# Designing a nanobody against YybR

The target is the putative bacterial HTH-type transcriptional regulator YybR.

Target sequence: MVDKKTKEWSGCPVRFGMSQFGDKWSFLIIRDLMFKGRKYYNEFLESGEGISTNILASRLADLEENGLVTKRQDTIKRSKYVYALTEKGIALMPMMLAMIDWAEKYDDKTEVPSDFIEELRHQPEALRQKLLKSLKSD

Starting nanobody, numbered sequentially rather than by an antibody scheme: EVQLVESGGGLVQPGGSLTLSCAASGFTFGDYNMAWYRQAPGKKRELVAYIGDPSNIYYMKSVKGRFTISRDNAKNSVYLQMNSLRAEDTAVYYCAARLVNHLEVYWGQGTLVTVSS

A model of the two together, with the target as the first chain:
């Protein structure tokens, strides 16, 4: 199958990223997978962000087509799909962590846990390895 | 079902000491970062110290050298030894637990520490 995503791009890496996940709902789905232990459709819907079922279904499909997310039927709850980040999706972790760090500096109402942000700033490699271990054991 | 129960707060004179304890239940204790936060009247809640594994300990600058955080995984407990207490340490102290790879925090009910002559 021919990869159709990059055929007419100028090679700009930022524009490539935007084409893959550059939408607010896609970012929030990635957040929920990466940092909130969410894996079922209903958990993304109940995130408190107010995403509609139509938008959620569309963005999950886009993320799957772009190779950032997979879904599989749950072996225990057979009527439900389990969503997970792929290796390509997990590779977004440094960018997501940078966004969290930036947002904490500029949003005095941020809800990021202080111990998380202190670890991110003072032991970033240790934090990254813990997150990678957790995501790959799914 | 997750429960964090703090104890050991009270009234103490400047220069004195207290040990706070937090008993945890309802989760696999060893998988969690444990932390103490505090909130003084009219102020935002602030991180005092956290402890993950034995090599992953943090203290805020104003308590470093005076406070010691420790955990006993066999007893599902975390402790804060507070020495050389100052009036500025007066606050409600909260035990907090966070799974090392998640952004969600479980909070205790808090225990009041008052440092006053």

Every structure and binding outcome described here is computed, not measured.

## CDR3 and CDR2 along the target's acidic helix

The first mutant combines R98F and L103M in CDR3 and gives a large predicted loss. In the starting design, Arg98 forms salt bridges with the target's Asp115 and Glu119, while Leu103 rests against the target's Phe35, Pro113 and Phe116. The mutant cannot be placed reliably. Removing the positive charge is a plausible cause, but the two substitutions are not separated.

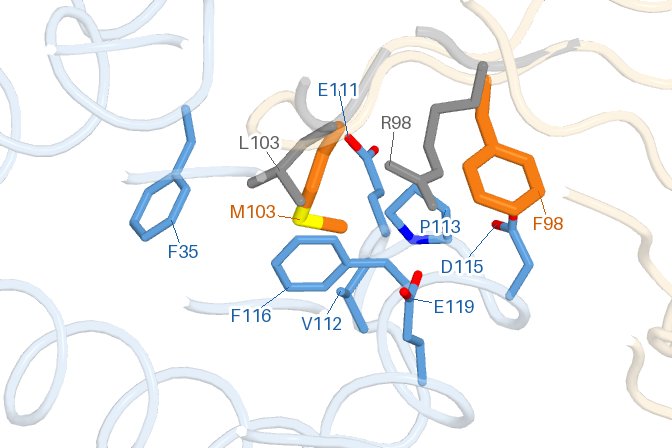
L103M and R98F overlaid on the earlier pose, with old side chains gray, new ones orange and target residues, including Phe35 and Asp115, blue. Dashes in these pictures mark polar contacts in a single prediction; only those that persist from model to model count as bonds in the text.

Pairing G52F in CDR2 with L99K in CDR3 brings a predicted gain. Gly52 has no stable contact, whereas Phe52 lies against the target's Lys130, whose long aliphatic stem can support a ring. Position 99 makes no lasting contact either way, so the ring is the likelier contributor, though unproven. Elsewhere, Asn33 gains a hydrogen bond to target Asp115, while Arg98 and Glu104 lose their respective salt bridges to target Glu119 and Arg38. Both substitutions are carried forward.

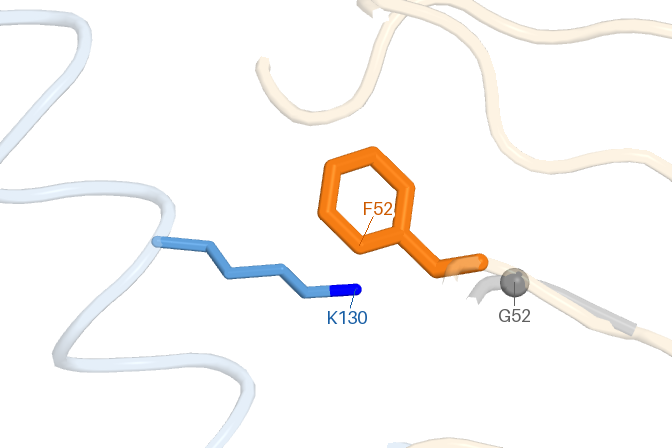
G52F beside the target's Lys130.

F52Y, R98K and N101W together produce a large predicted loss. They alter the ring on target Lys130, the arginine paired with target Asp115, and the asparagine that hydrogen-bonds to target Ser134. No dependable pose emerges, so the cause is unclear, but keeping a positive charge at 98 is not enough in this combination.

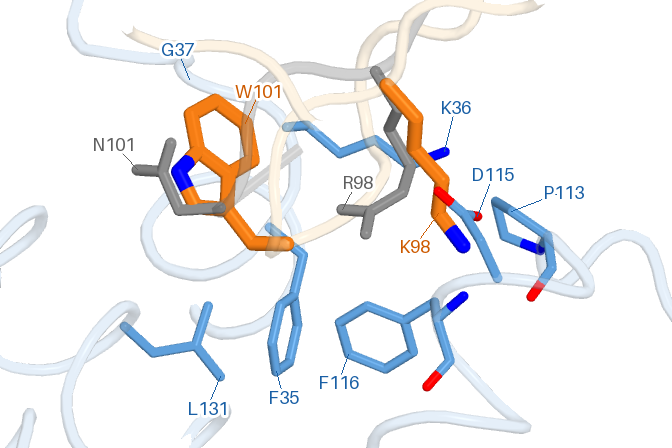
N101W and R98K overlaid on the earlier pose, near the target's Gly37, Asp115 and Leu131.

With F52D, R98H and V105Y, the predicted loss is large. Asp52 forms a salt bridge with the target's Lys130 but sits near its negatively charged Glu119. His98 still touches target Pro113, yet lacks arginine's contacts with target Asp115 and Phe116. Tyr105 keeps valine's contact with that proline and adds a hydrogen bond to target Asp115, apparently too little to compensate.

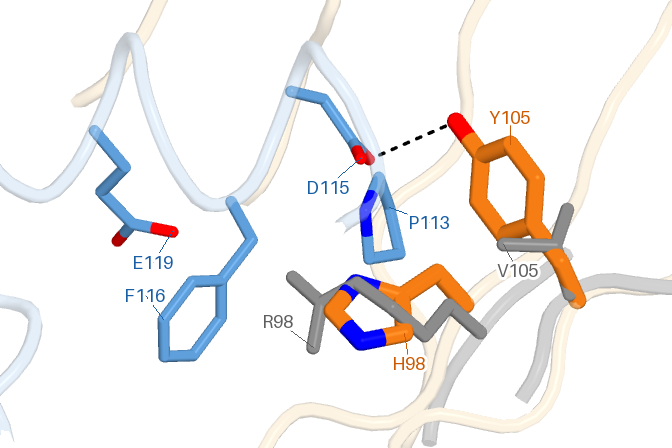
R98H and V105Y with the target's Pro113, Asp115, Phe116 and Glu119.

N33Q in CDR1 and Y50R in CDR2 lead to a large predicted loss. In the best design so far, Asn33 hydrogen-bonds to target Asp115, and Tyr50 lies across that residue and target Glu119. Arginine might seem suited to these acids, but the mutant has no trustworthy pose, suggesting that shape matters here as well as charge.

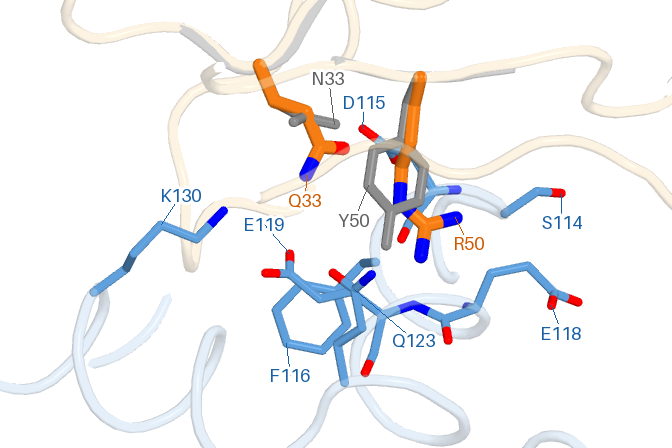
Y50R and N33Q overlaid on the earlier pose, near the target's Asp115, Glu118 and Glu119.

## The pocket at target Phe35 and the CDR2 edge

Combining F52W, N56Y and L103W leaves predicted binding about the same. Trp103 keeps leucine's contacts and also reaches the target's Lys36, Ile100, Glu111 and Val112. Trp52 stays on target Lys130 and hydrogen-bonds to target Glu119, while Tyr56 gives up asparagine's bond to that glutamate to lie against target Gln123 and Ala126. A broader interface does not automatically help, and opposing effects may cancel.

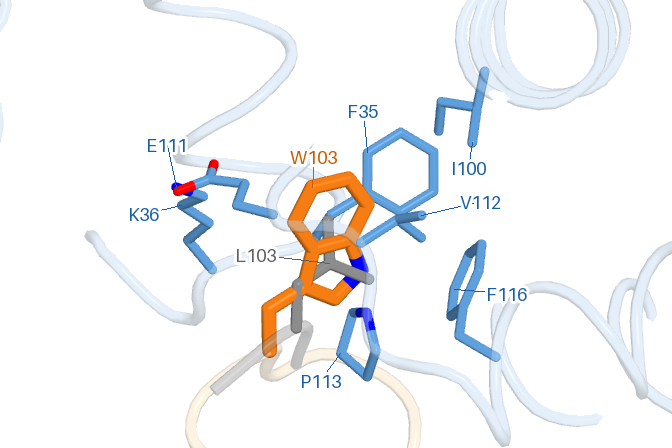
L103W among the target's Phe35, Ile100, Val112 and Phe116.

The mutant carrying I57T and R98F shows a large predicted loss. Ile57, in CDR2, bonds to target Gln123 through its backbone, which threonine could in principle also do. Phenylalanine, however, cannot replace the salt bridge from Arg98 to target Asp115. That makes R98F the stronger suspect, although the mutant's placement is uncertain.

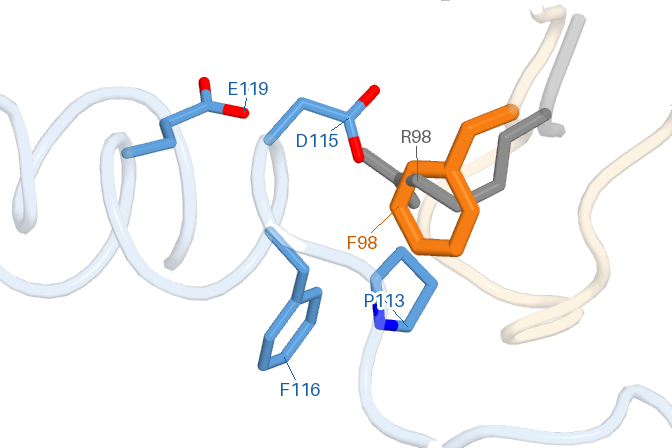
R98F with the target's Pro113, Asp115, Phe116 and Glu119.

N56D with L103F yields a predicted gain. Phe103 retains leucine's packing and its backbone hydrogen bond with target Phe35, and extends to the target's Ile100 and Val112, hydrophobic partners that suit a ring. Asp56 trades a hydrogen bond to target Glu119 for a salt bridge with target Lys130, although the glutamate's like charge remains close. Either substitution could be responsible, and both join the best design so far.

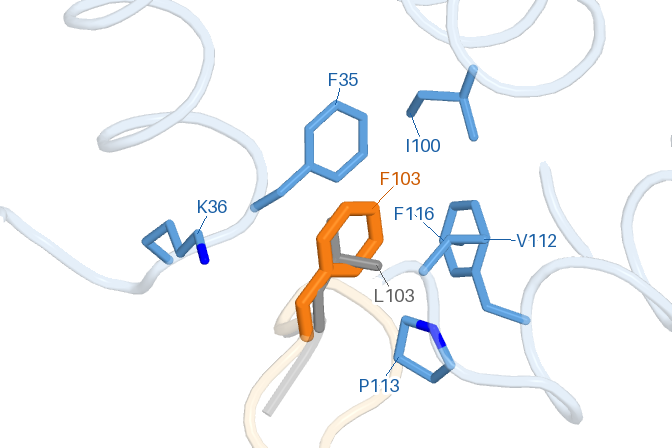
L103F among the target's Phe35, Ile100, Val112 and Pro113.

N33L and F103W make no appreciable difference to predicted binding. The larger ring adds contacts with the target's Lys36 and Glu111, while Leu33 touches target Asp115 without asparagine's hydrogen bond. Nearby, the binder's Tyr37 gains a bond to that aspartate and Arg98 stops packing against it. These shifts may balance out, and neither substitution is kept.

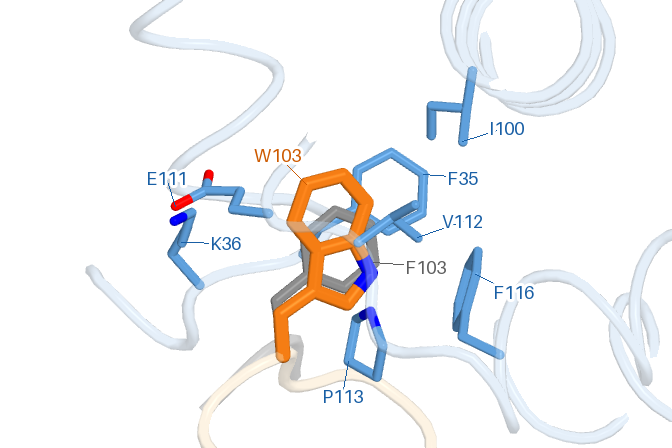
F103W with the target's Phe35, Lys36, Glu111 and Phe116.

For S55Y with F103I, the result is a large predicted loss. Position 55 in CDR2 only grazes target Gln123, as serine or tyrosine. Ile103 keeps the backbone bond with target Phe35 but no longer reaches target Ile100 and Val112. The short, branched side chain probably fills this pocket less well than a ring.

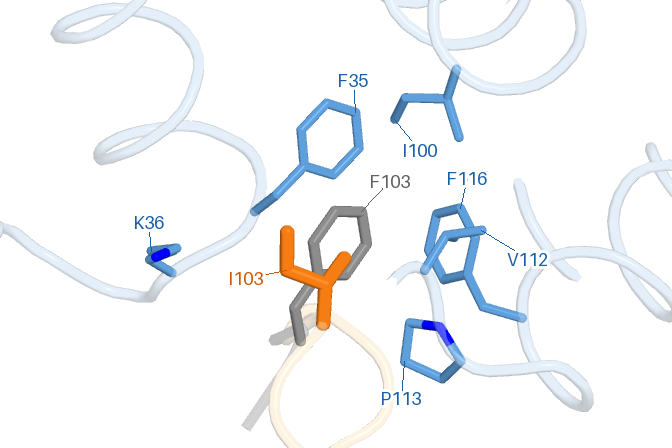
F103I with the target's Phe35, Ile100, Val112 and Phe116.

## Around the target's Lys130 and Glu119

Introducing V100M and N101M into CDR3 causes a predicted loss. Met100 lies on target Lys130 just as valine does. Met101 exchanges asparagine's hydrogen bond to target Ser134 for contact with target Leu127 and Leu131, and Phe103 loses touch with target Ile100. The new hydrophobic contacts seem not to repay what is given up.

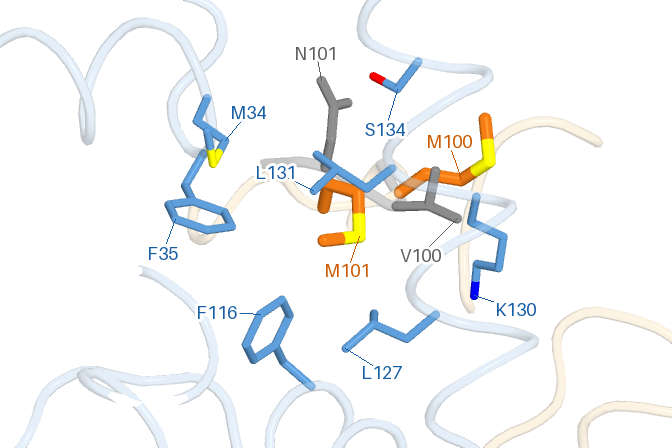
N101M and V100M near the target's Leu127, Lys130, Leu131 and Ser134.

Y50K and V105L come out as a large predicted loss. Lys50 keeps tyrosine's partners and forms a salt bridge with target Glu119, but it also approaches the target's positive Lys130. Leu105 touches target Pro113 as valine does. Arg98 regains its bridge to target Glu119, while Asn33 loses its bond to target Asp115. Repulsion and the missing ring may outweigh the added salt bridges.

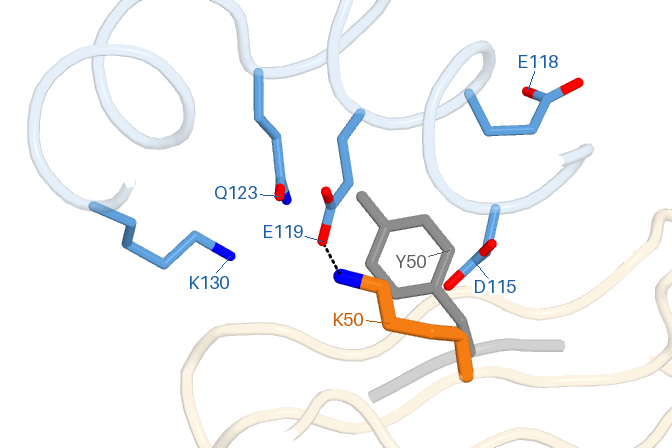
Y50K near the target's Asp115, Glu119 and Lys130.

S55L together with D56H gives a predicted loss. Leu55, like serine, only brushes target Gln123. His56 settles against target Gln123 and Ala126 and lacks aspartate's salt bridge to target Lys130, which may be the cost.

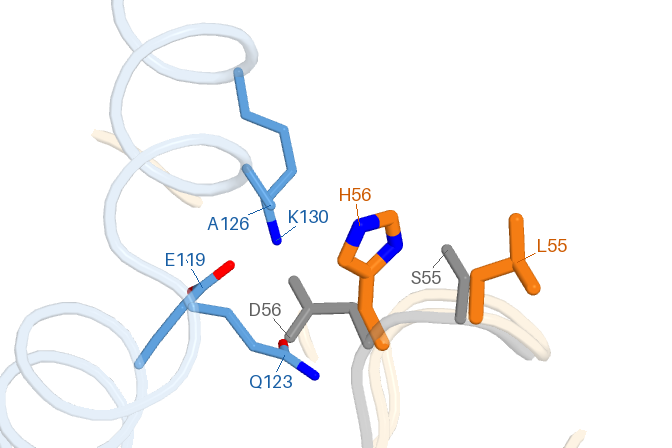
D56H and S55L with the target's Glu119, Gln123, Ala126 and Lys130.

When R98W accompanies V100L, a large predicted loss follows. Arg98 normally pairs with target Asp115, and Val100 rests on target Lys130. The mutant's own contacts cannot be read with confidence, but a bulky neutral ring at 98 cannot supply that salt bridge.

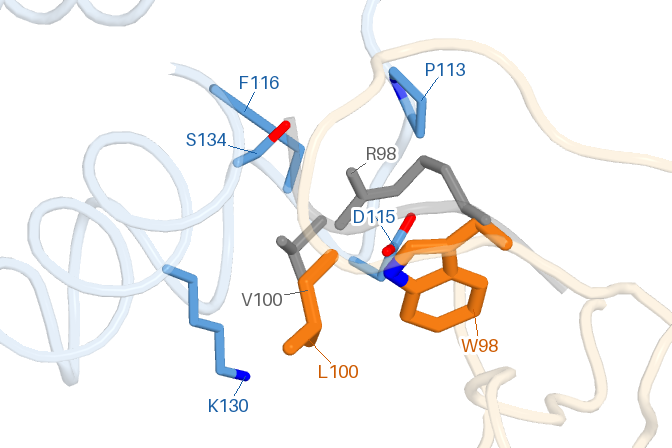
R98W and V100L near the target's Asp115, Phe116 and Lys130.

## The CDR2 face and the CDR3 tip

G30S, D56N and F103W deliver a predicted gain. Position 30 in CDR1 has no stable contact before or after. Asn56 swaps the salt bridge with target Lys130 for its original bond to target Glu119. Trp103 adds target Lys36 and Glu111 to its packing but loses the backbone bond with target Phe35. New hydrogen bonds join Tyr50 to target Gln123 and the backbone of Asn101 to that of target Gly37. Trp103 also appears in mutants with no predicted change, so it cannot take the credit alone. All three substitutions are kept.

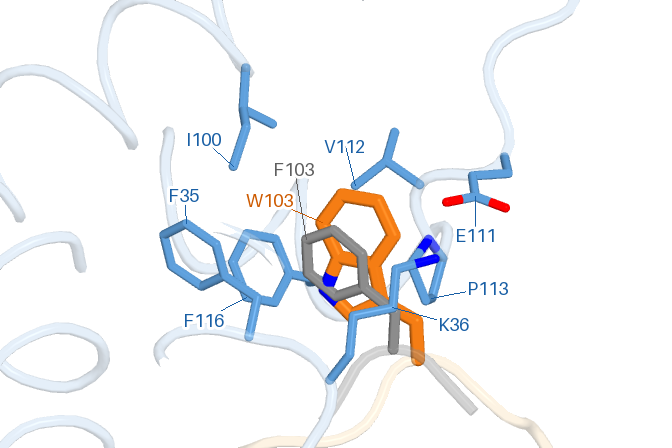
F103W among the target's Phe35, Lys36, Ile100 and Glu111.

The combination of F52K, N56Y and V105I brings a large predicted loss. It replaces the ring on target Lys130, the amide bonded to target Glu119 and the valine on target Pro113. No reliable pose results, so repulsion between Lys52 and the target's lysine is only a hypothesis.

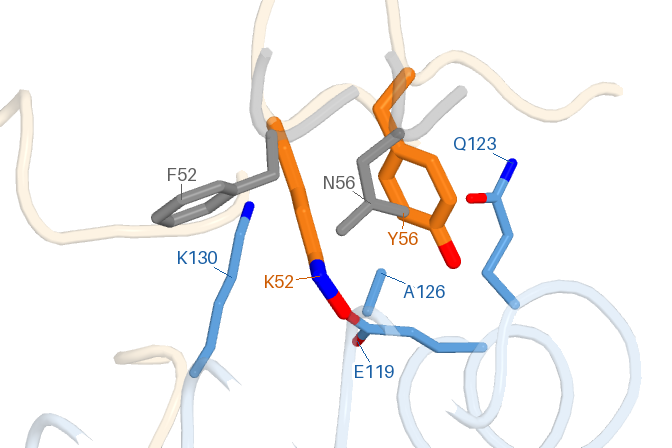
N56Y and F52K with the target's Glu119, Gln123, Ala126 and Lys130.

F52K and N56Y by themselves also give a large predicted loss. The pose is again uncertain, and V105I is evidently not needed for the damage. Because Tyr56 is tolerated earlier alongside Trp52, suspicion falls on Lys52 or on the pairing.

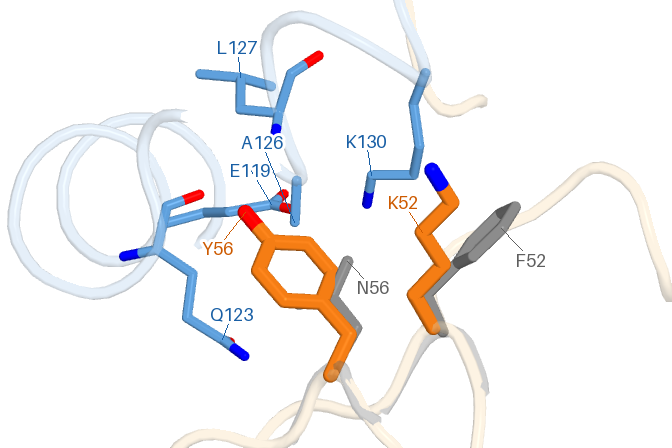
N56Y and F52K overlaid on the earlier pose, near the target's Glu119, Leu127 and Lys130.

## The whole interface

The best design overall carries G30S, G52F, L99K and L103W, with position 56 back to asparagine. It represents a large predicted gain over the start, and its interface is modelled with confidence.

Final sequence: EVQLVESGGGLVQPGGSLTLSCAASGFTFSDYNMAWYRQAPGKKRELVAYIFDPSNIYYMKSVKGRFTISRDNAKNSVYLQMNSLRAEDTAVYYCAARKVNHWEVYWGQGTLVTVSS

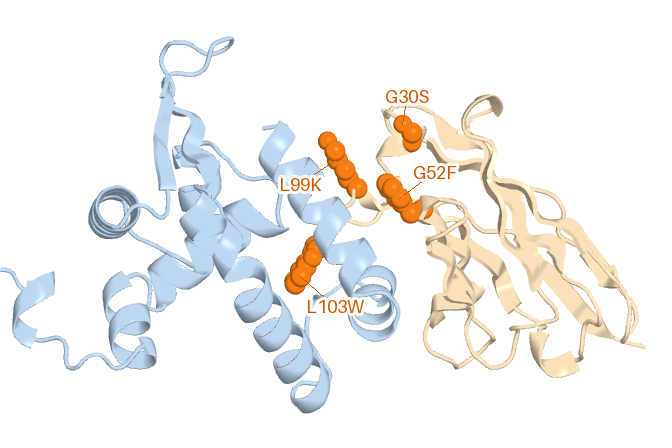
The final complex, with the target pale blue, the binder pale orange and side chains that differ from the start as orange spheres.

The predictions favor a binder that surrounds the target's Asp115 with a salt bridge from Arg98, a hydrogen bond from Asn33 and the ring of Tyr50. The binder's Tyr37, Leu47 and Tyr58 cover the same helix, and Val105 rests on target Pro113. Every mutant replacing Arg98 or Tyr50 shows a large predicted loss, although each carries other substitutions too.

They also favor phenylalanine or tryptophan at 103, reaching target Ile100 and Val112, and phenylalanine at 52 against target Lys130. Small polar side chains suit the edges: asparagine or aspartate at 56, and asparagine at 101 for target Ser134.

The predictions argue against isoleucine at 103, paired methionines at 100 and 101, and charged residues at 50 or 52. The target's Glu119 and Lys130 both lie near those last two positions, so a charge that attracts one risks repelling the other.